Q: A tyrosine on one of the target's strands offers an aromatic ring at this site. The target is Yersinia cellulose synthase operon protein D: MQENNDLSQQLDYYRQHQHQSGWQNVVQVLFLGIQANAENADARAFLHSMGANLAQQQQLPLSHTVGELEDNINRLWANYHWGFVHIDANEQEIRLTHSAWPNTDNAGEQKQWKSAFAAFLAGIYGTWLNQQGGDPEINARWLDNEIEGPLVFRYKRGI

The binder is a nanobody, numbered sequentially along its chain, and starts as: EVQLVESGGGLVQPGGSLRLSCAASGGRILLSEIGWFRQAPGKEREFVAAIRVWNGKTAYADSVKGRFTISADNSKNTAYLQMNSLKPEDTAVYYCAKRGFGGAYDWGQGTLVTVSS

Predicted starting complex, target first:
Amino acid sequence: MQENNDLSQQLDYYRQHQHQSGWQNVVQVLFLGIQANAENADARAFLHSMGANLAQQQQLPLSHTVGELEDNINRLWANYHWGFVHIDANEQEIRLTHSAWPNTDNAGEQKQWKSAFAAFLAGIYGTWLNQQGGDPEINARWLDNEIEGPLVFRYKRGI
Amino acid sequence: EVQLVESGGGLVQPGGSLRLSCAASGGRILLSEIGWFRQAPGKEREFVAAIRVWNGKTAYADSVKGRFTISADNSKNTAYLQMNSLKPEDTAVYYCAKRGFGGAYDWGQGTLVTVSS
């Protein structure tokens, strides 16, 4: 009980301070504008490719374990104020659970923003995992879920 | 494109040891499985050893268990095959191979190991 209340208060504080002056609003306008001016699949593909481009520009430090990879990514996400990720890797797939991601204050745009941001992140995660020794034919795929939960991605051959 | 370059082959007497290296470039190896295969003249390429780099799990062919050890060094982007108690039957070209999650192997060019008096 007490620990859950403390965690909730910490998450609320973090969410309130994710907004960087000017930049988040600009990104939201651009992402939502792309969605308004293209078919949903085309907009997602473009945003995915832009995420891949960011990952090409933003090389991660050398990681010796999956846990260290997670730590390196989360240092970047903390600097961006984009929440944090947990990575579970097994023999068949990698799952990435991205929590406390920035959302829009405009309730009428939350679904569209979530979809755009998830597409962008999928491009980032797929590219980073391929750079770490994965297969360039494998993409990270967003597992669409409820609006208020974390964004979950699956990196698995054949999907 | 990932490239694999093997080194460390050569001539060695029976009972001797060699350490093969497989240096990867064009990509990191953390999320890779790296294997060693060998091909003796007139025979098919056969599995020797593999390591799943992200969790350290290894596998060995029965003919080399207890004599060969596969390892990886992420900081050098390199995998190794330590070959001890070598026998004339171990004479072959040794190939390094790398793959991601269940994909096709990328192959190196091979390094010759000769075990003879």
């Amino acid at each position: 009980m007490q620990e859950n209340n403390d965690l909730s208060q910490q998450l609320d504080y973090y969410r309130q301070h994710q907004h960087q002056s000017g930049w988040q609003n600009v990104v939201q306008v651009l992402f939502l504008g792309i969605q308004a001016n293209a078919e949903n699949a085309d907009a997602r593909a473009f945003l995915h490719s832009m995420g891949a481009n960011l990952a090409q520009q933003q090389q991660l430090p050398l990681s010796h374990t999956v846990g260290e990879l997670e730590d390196n990514i989360n240092r970047l996400w903390a600097n961006y104020h984009w929440g944090f990720v947990h990575i579970d890797a097994n023999e068949q797939e990698i799952r990435l659970t991205h929590s406390a991601w920035p959302n829009t204050d405009n309730a009428g745009e939350q679904k569209q923003w979530k979809s755009a941001f998830a597409a962008f992140l999928a491009g980032i995660y797929g590219t980073w995992l391929n750079q770490q020794g994965g297969d360039p034919e494998i993409n990270a795929r967003w597992l669409d879920n409820e609006i208020e939960g974390p964004l979950v991605f699956r990196y698995k051959r054949g999907i | 494109e990932v490239q694999l370059v093997e080194s460390g082959g050569g001539l060695v007497q029976p009972g001797g040891s060699l350490r093969l290296s497989c240096a990867a470039s064009g990509g990191r190896i953390l999320l890779s499985e790296i294997g060693w295969f060998r091909q003796a003249p007139g025979k098919e390429r056969e599995f020797v050893a593999a390591i799943r780099v992200w969790n350290g799990k290894t596998a060995y062919a029965d003919s080399v268990k207890g004599r060969f050890t596969i390892s990886a060094d992420n900081s050098k982007n390199t995998a190794y095959l330590q070959m001890n108690s070598l026998k004339p039957e171990d004479t072959a070209v040794y190939y390094c191979a790398k793959r991601g999650f269940g994909g096709a192997y990328d192959w190196g060019q091979g390094t010759l190991v000769t075990v003879s008096s």

What kind of evidence is there?

A: All structures and outcomes here come from a structural model: plausible predictions, unconfirmed by experiment. Each mutant is made from, and compared with, the best design so far, called the template.

Q: In CDR1, S32 hydrogen-bonds to the target's G133 backbone. R52 in CDR2 forms a salt bridge with target E91, and G103 in CDR3 grazes target D135 and R157. Does S32E/R52K/G103N weaken binding?

A: Yes, predicted binding falls sharply, and no reliable pose emerges. Glutamate may fit poorly against that backbone, though any of the replacements could be responsible.

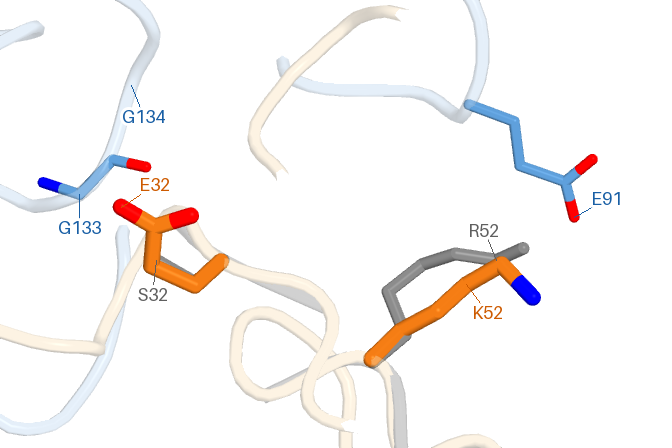
R52K and S32E near target E91, G133 and G134, overlaid on the template's pose, with old side chains gray, new ones orange and target residues blue. Here and below, any dashes link polar atoms that lie close in one sampled model; the discussion ignores those that don't recur across predictions.

Q: L31 packs against target I94, L129, Q132 and G133, while G102, like G103, brushes target R157. How does L31Y/G102Q/G103D compare with the template?

A: It is predicted to bind far worse, with no dependable placement. Tyrosine may overfill leucine's partly hydrophobic niche, or CDR3 may need its flexible glycines.

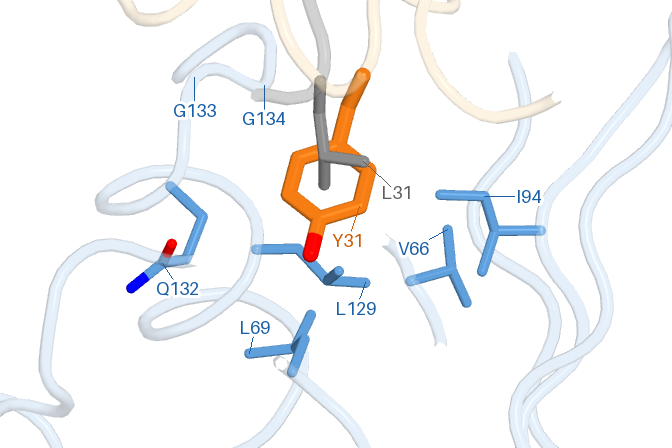
L31Y among target I94, L129, Q132 and G133.

Q: How does S32H/R52N, at the positions touching target G133 and E91, alter the interaction?

A: The modelled interaction is greatly diminished, and the pose is uncertain. Asparagine cannot form a salt bridge and histidine is bulkier than serine; either could matter.

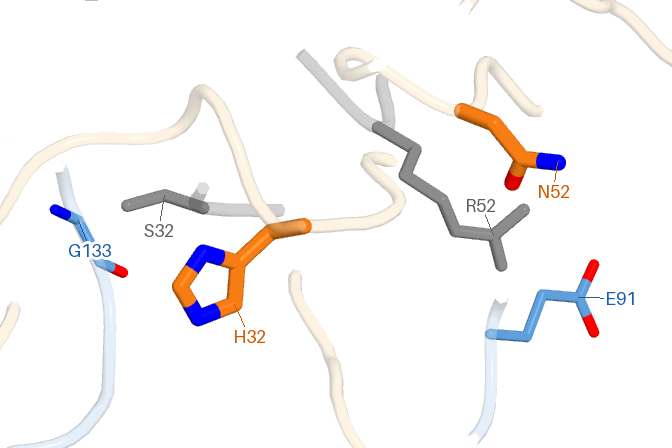
S32H and R52N beside target E91 and G133.

Q: R28 rests on target L62 and Q132 and hydrogen-bonds to nearby backbone. F101 lies against target Q92, E93, I94 and Y155, and G103 is at the rim. R28Q/F101R/G103L: keep or toss?

A: Toss; predicted binding is much worse, without a credible pose. Putting a charge where a ring meets isoleucine and tyrosine is one plausible cause.

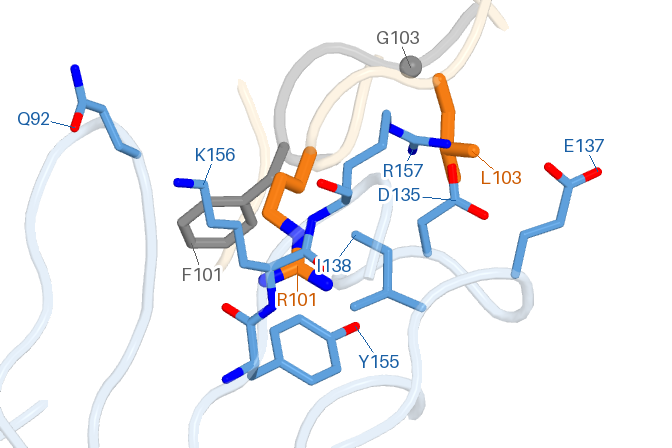
F101R and G103L near target Q92, D135, Y155 and R157, overlaid on the template's pose.

Q: N55 in CDR2 makes no lasting contact, and F101 packs on target residues 92–94 and Y155. Does N55E/F101Y improve binding, or is it a liability?

A: It improves predicted binding and becomes the template. Y101 retains that packing and hydrogen-bonds to the backbone of target N90, E93 and I94, while the backbone bond to target R157 now comes from G102. E55 still has no steady partner, so the added hydroxyl is the likelier, though unproven, contributor.

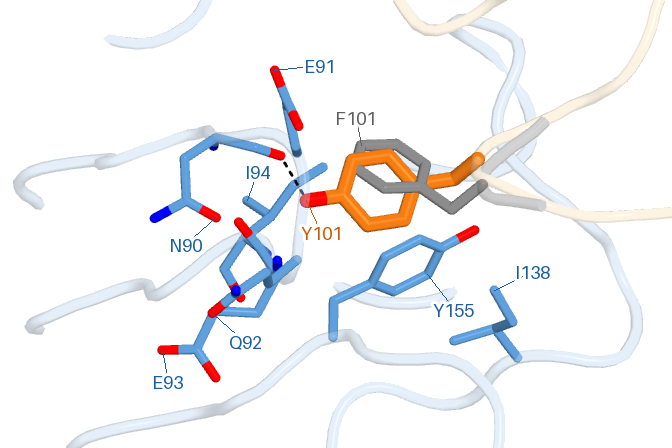
F101Y beside target N90, E93, I94 and Y155.

Q: W54 in CDR2 touches target V66, and Y101 has those backbone bonds. Does W54F/Y101F weaken binding?

A: Yes, greatly, in the prediction, and the binder has no convincing position. The smaller ring and the missing hydroxyl cannot be judged separately here.

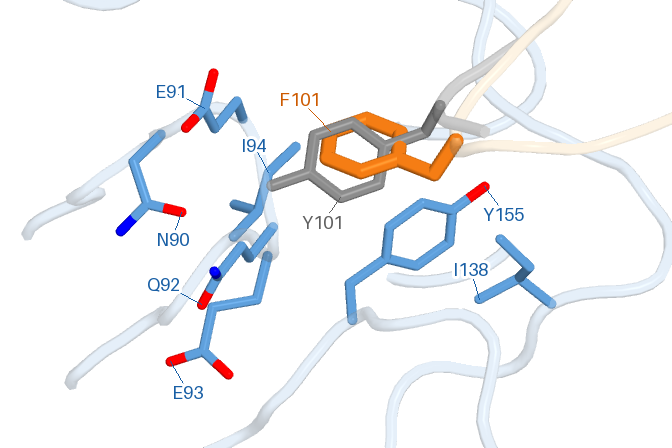
Y101F near target N90, E93, I94 and Y155.

Q: Take the same W54 and Y101, plus E55, which lacks a steady contact. How does W54F/E55S/Y101F compare with the template?

A: It is predicted to bind better, and is carried forward. F54 packs on target V66, A89 and N90. F101 adds target E91 to its packing, and its backbone bonds to target D135 and R157. R52 gains a bond to the target's E91 backbone, K57 packs on that glutamate, and G100 bonds to target D135, although R28 loses packing on target Q131.

Only E55S separates this mutant from the previous one, so it makes the difference in this background. S55 grazes target E91, which might repel a glutamate there. Since E55 is tolerated alongside W54 and Y101, any such penalty depends on context.

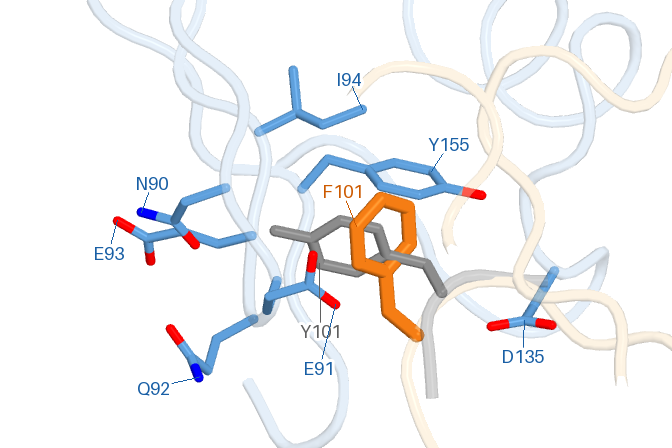
Y101F among target E91, I94, D135 and Y155.

Q: R28 packs on target L62 and Q132, K98 in CDR3 skims target G133 and G134, and G103 skims target R157. What does R28N/K98S/G103D do to the interaction?

A: The predicted interaction is diminished. N28 keeps the packing and hydrogen-bonds to target Q132 and the S63 backbone, and D103 forms a salt bridge with target R157. However, S98 has no steady contact, position 28 loses its backbone bond to target Q131, R52 loses its bond to the target's E91 backbone, and G102 switches from target R157 to D135. The new polar contacts apparently fail to repay those losses.

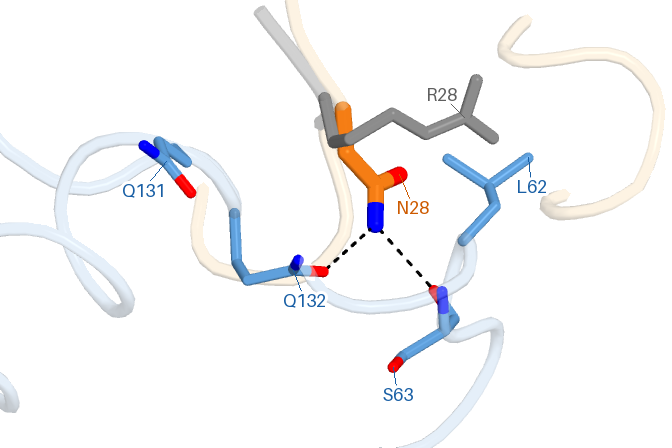
R28N beside target L62, S63, Q131 and Q132.

Q: G102 bonds through its backbone to target R157, which G103 only brushes. G102F/G103S: keep or toss?

A: Toss; computed binding drops steeply, leaving no trustworthy pose. This turn may need backbone angles that glycine adopts most easily.

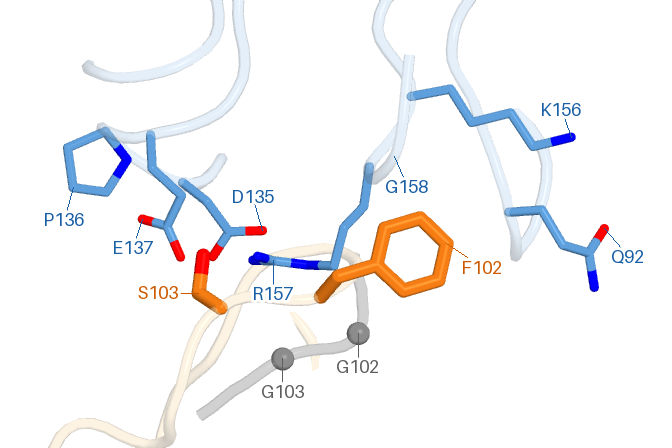
G102F and G103S near target D135 and R157, overlaid on the template's pose.

Q: L31 and F101 both pack on target I94, with L31 also against target L129 and F101 against target Y155. Is L31Y/F101W an improvement or a liability?

A: A severe predicted liability, with the pose unresolved. Enlarging both side chains may crowd this patch. Both mutants carrying L31Y fare badly, though neither isolates it.

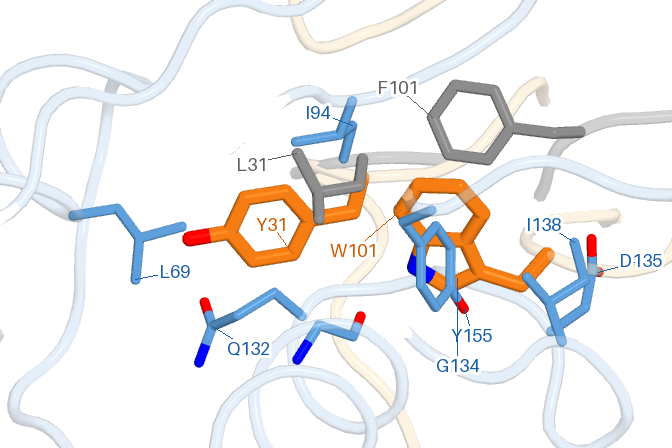
F101W and L31Y near target I94, L129 and Y155, overlaid on the template's pose.

Q: F54 rests on target V66, A89 and N90, R99 lightly touches target G133 and D135, and F101 sits by target Y155. Does F54W/R99P/F101Y weaken binding?

A: Yes, it is expected to bind far more weakly, and no clear pose forms. W54 and Y101 coexist in an earlier template, so suspicion falls on proline distorting CDR3.

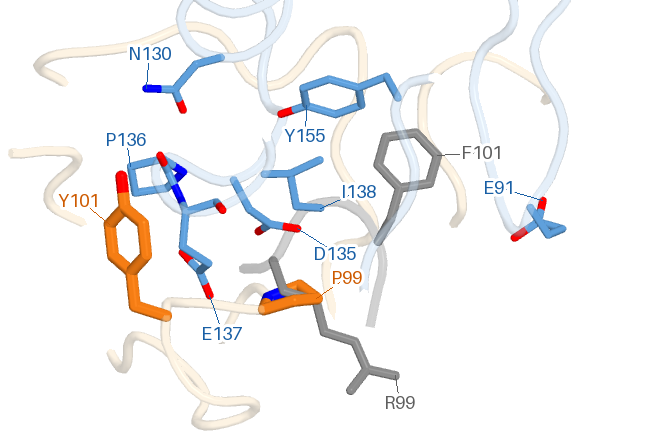
F101Y and R99P near target E91, D135 and Y155, overlaid on the template's pose.

Q: G27 in CDR1 grazes target Q131, and F54 covers target V66, A89 and N90. How does G27A/F54L compare with the template?

A: Far worse in the model, which cannot place it reliably. Leucine may cover that surface less well than a ring, or alanine may strain CDR1.

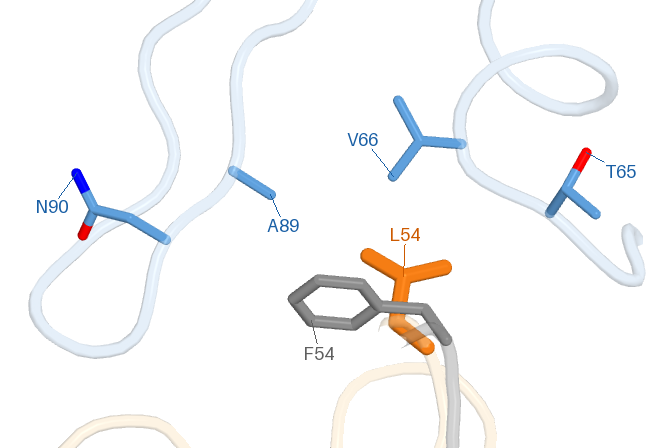
F54L beside target V66, A89 and N90.

Q: L30 packs on target S63, T65 and L69, S55 brushes target E91, and G102 bonds to target R157. How does L30F/S55G/G102T alter the interaction?

A: The predicted interaction is much diminished, with no settled pose. Extra bulk at binder position 30 or 102 could be responsible, as could a looser CDR2.

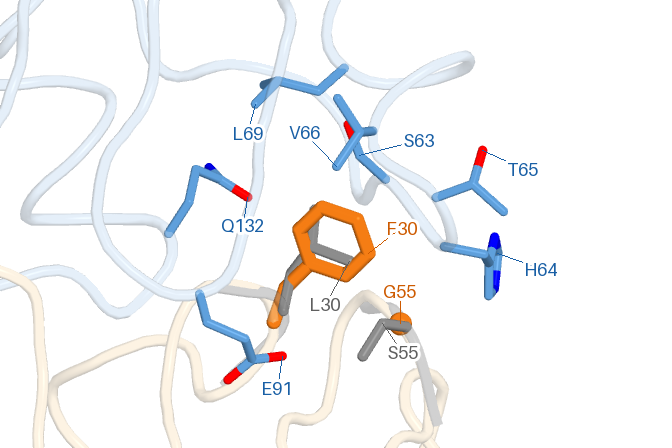
L30F and S55G near target S63, T65, L69 and E91, overlaid on the template's pose.

Q: R28 and L30 both pack on the target and form backbone-to-backbone bonds with its 131–133 stretch. R28Q/L30F: keep or toss?

A: Toss; predicted binding worsens greatly. Q28 retains only packing on target Q132, while F30 lies along target residues 63–66 and leaves target L69. Their backbone bonds disappear, as do those from binder R52, N74 and G100 to target E91, H64 and D135, respectively. This suggests that a displaced CDR1 shifts the whole binder.

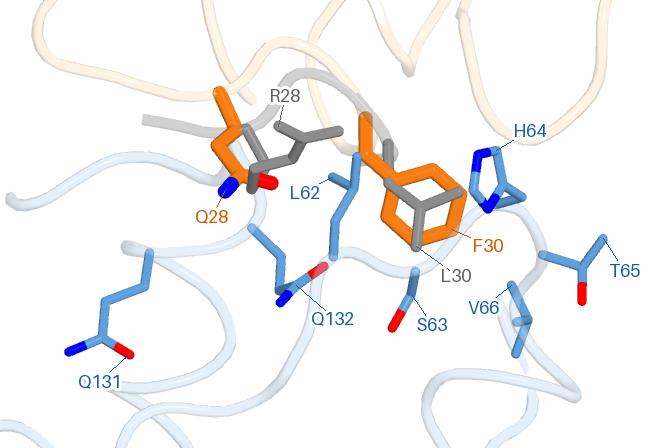
L30F and R28Q near target L62, S63, T65 and Q132.

Q: F54 packs by target V66, and R99 has slight contact with target G133 and D135. Does F54W/R99E improve binding, or is it a liability?

A: It is a large predicted liability, and the pose is doubtful. Glutamate could be repelled by target D135, but the return to tryptophan may also contribute.

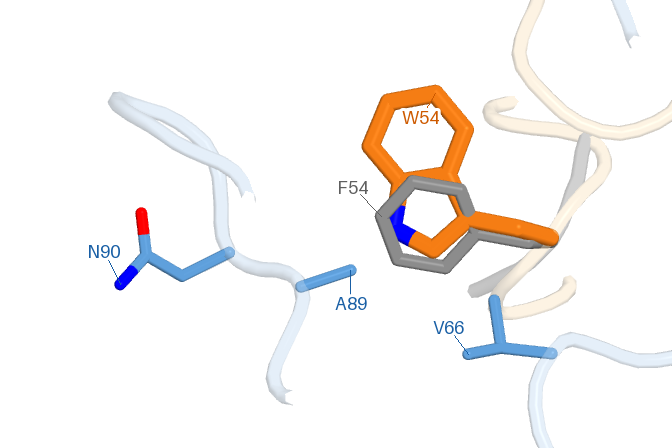
F54W beside target V66, A89 and N90.

Q: Which design is best overall?

A: The W54F/E55S/Y101F mutant, which differs from the start only by W54F/N55S. Its predicted binding is far better than the start's, with moderate confidence in the interface: EVQLVESGGGLVQPGGSLRLSCAASGGRILLSEIGWFRQAPGKEREFVAAIRVFSGKTAYADSVKGRFTISADNSKNTAYLQMNSLKPEDTAVYYCAKRGFGGAYDWGQGTLVTVSS

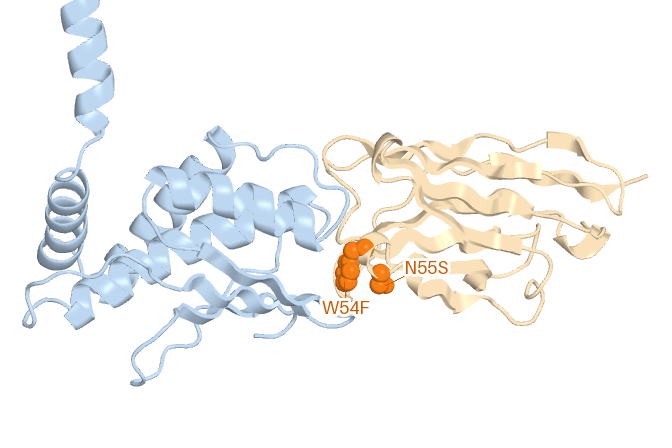
The final complex, with the target pale blue, the binder pale orange and side chains that differ from the start as orange spheres.

Q: What does this target want from a binder?

A: The predictions favor a CDR1 that pairs its backbone with target residues 131–133, with arginine at 28, leucines at 30 and 31, and a small serine at 32. In CDR2 they favor R52 for the salt bridge to target E91, K57 alongside it, and phenylalanine at 54 over target V66 and A89, paired with small, neutral S55. Framework N74 bonds to the target's H64 backbone. CDR3 does best with phenylalanine at 101 against target I94 and Y155, flanked by glycines whose backbones bond to target D135 and R157.

They disfavor glutamate at binder position 55 alongside F54 and F101. Less certainly, since these replacements come in groups, they argue against extra bulk at 30–32, replacing R28, R52 or R99, and adding side chains at 102 or 103.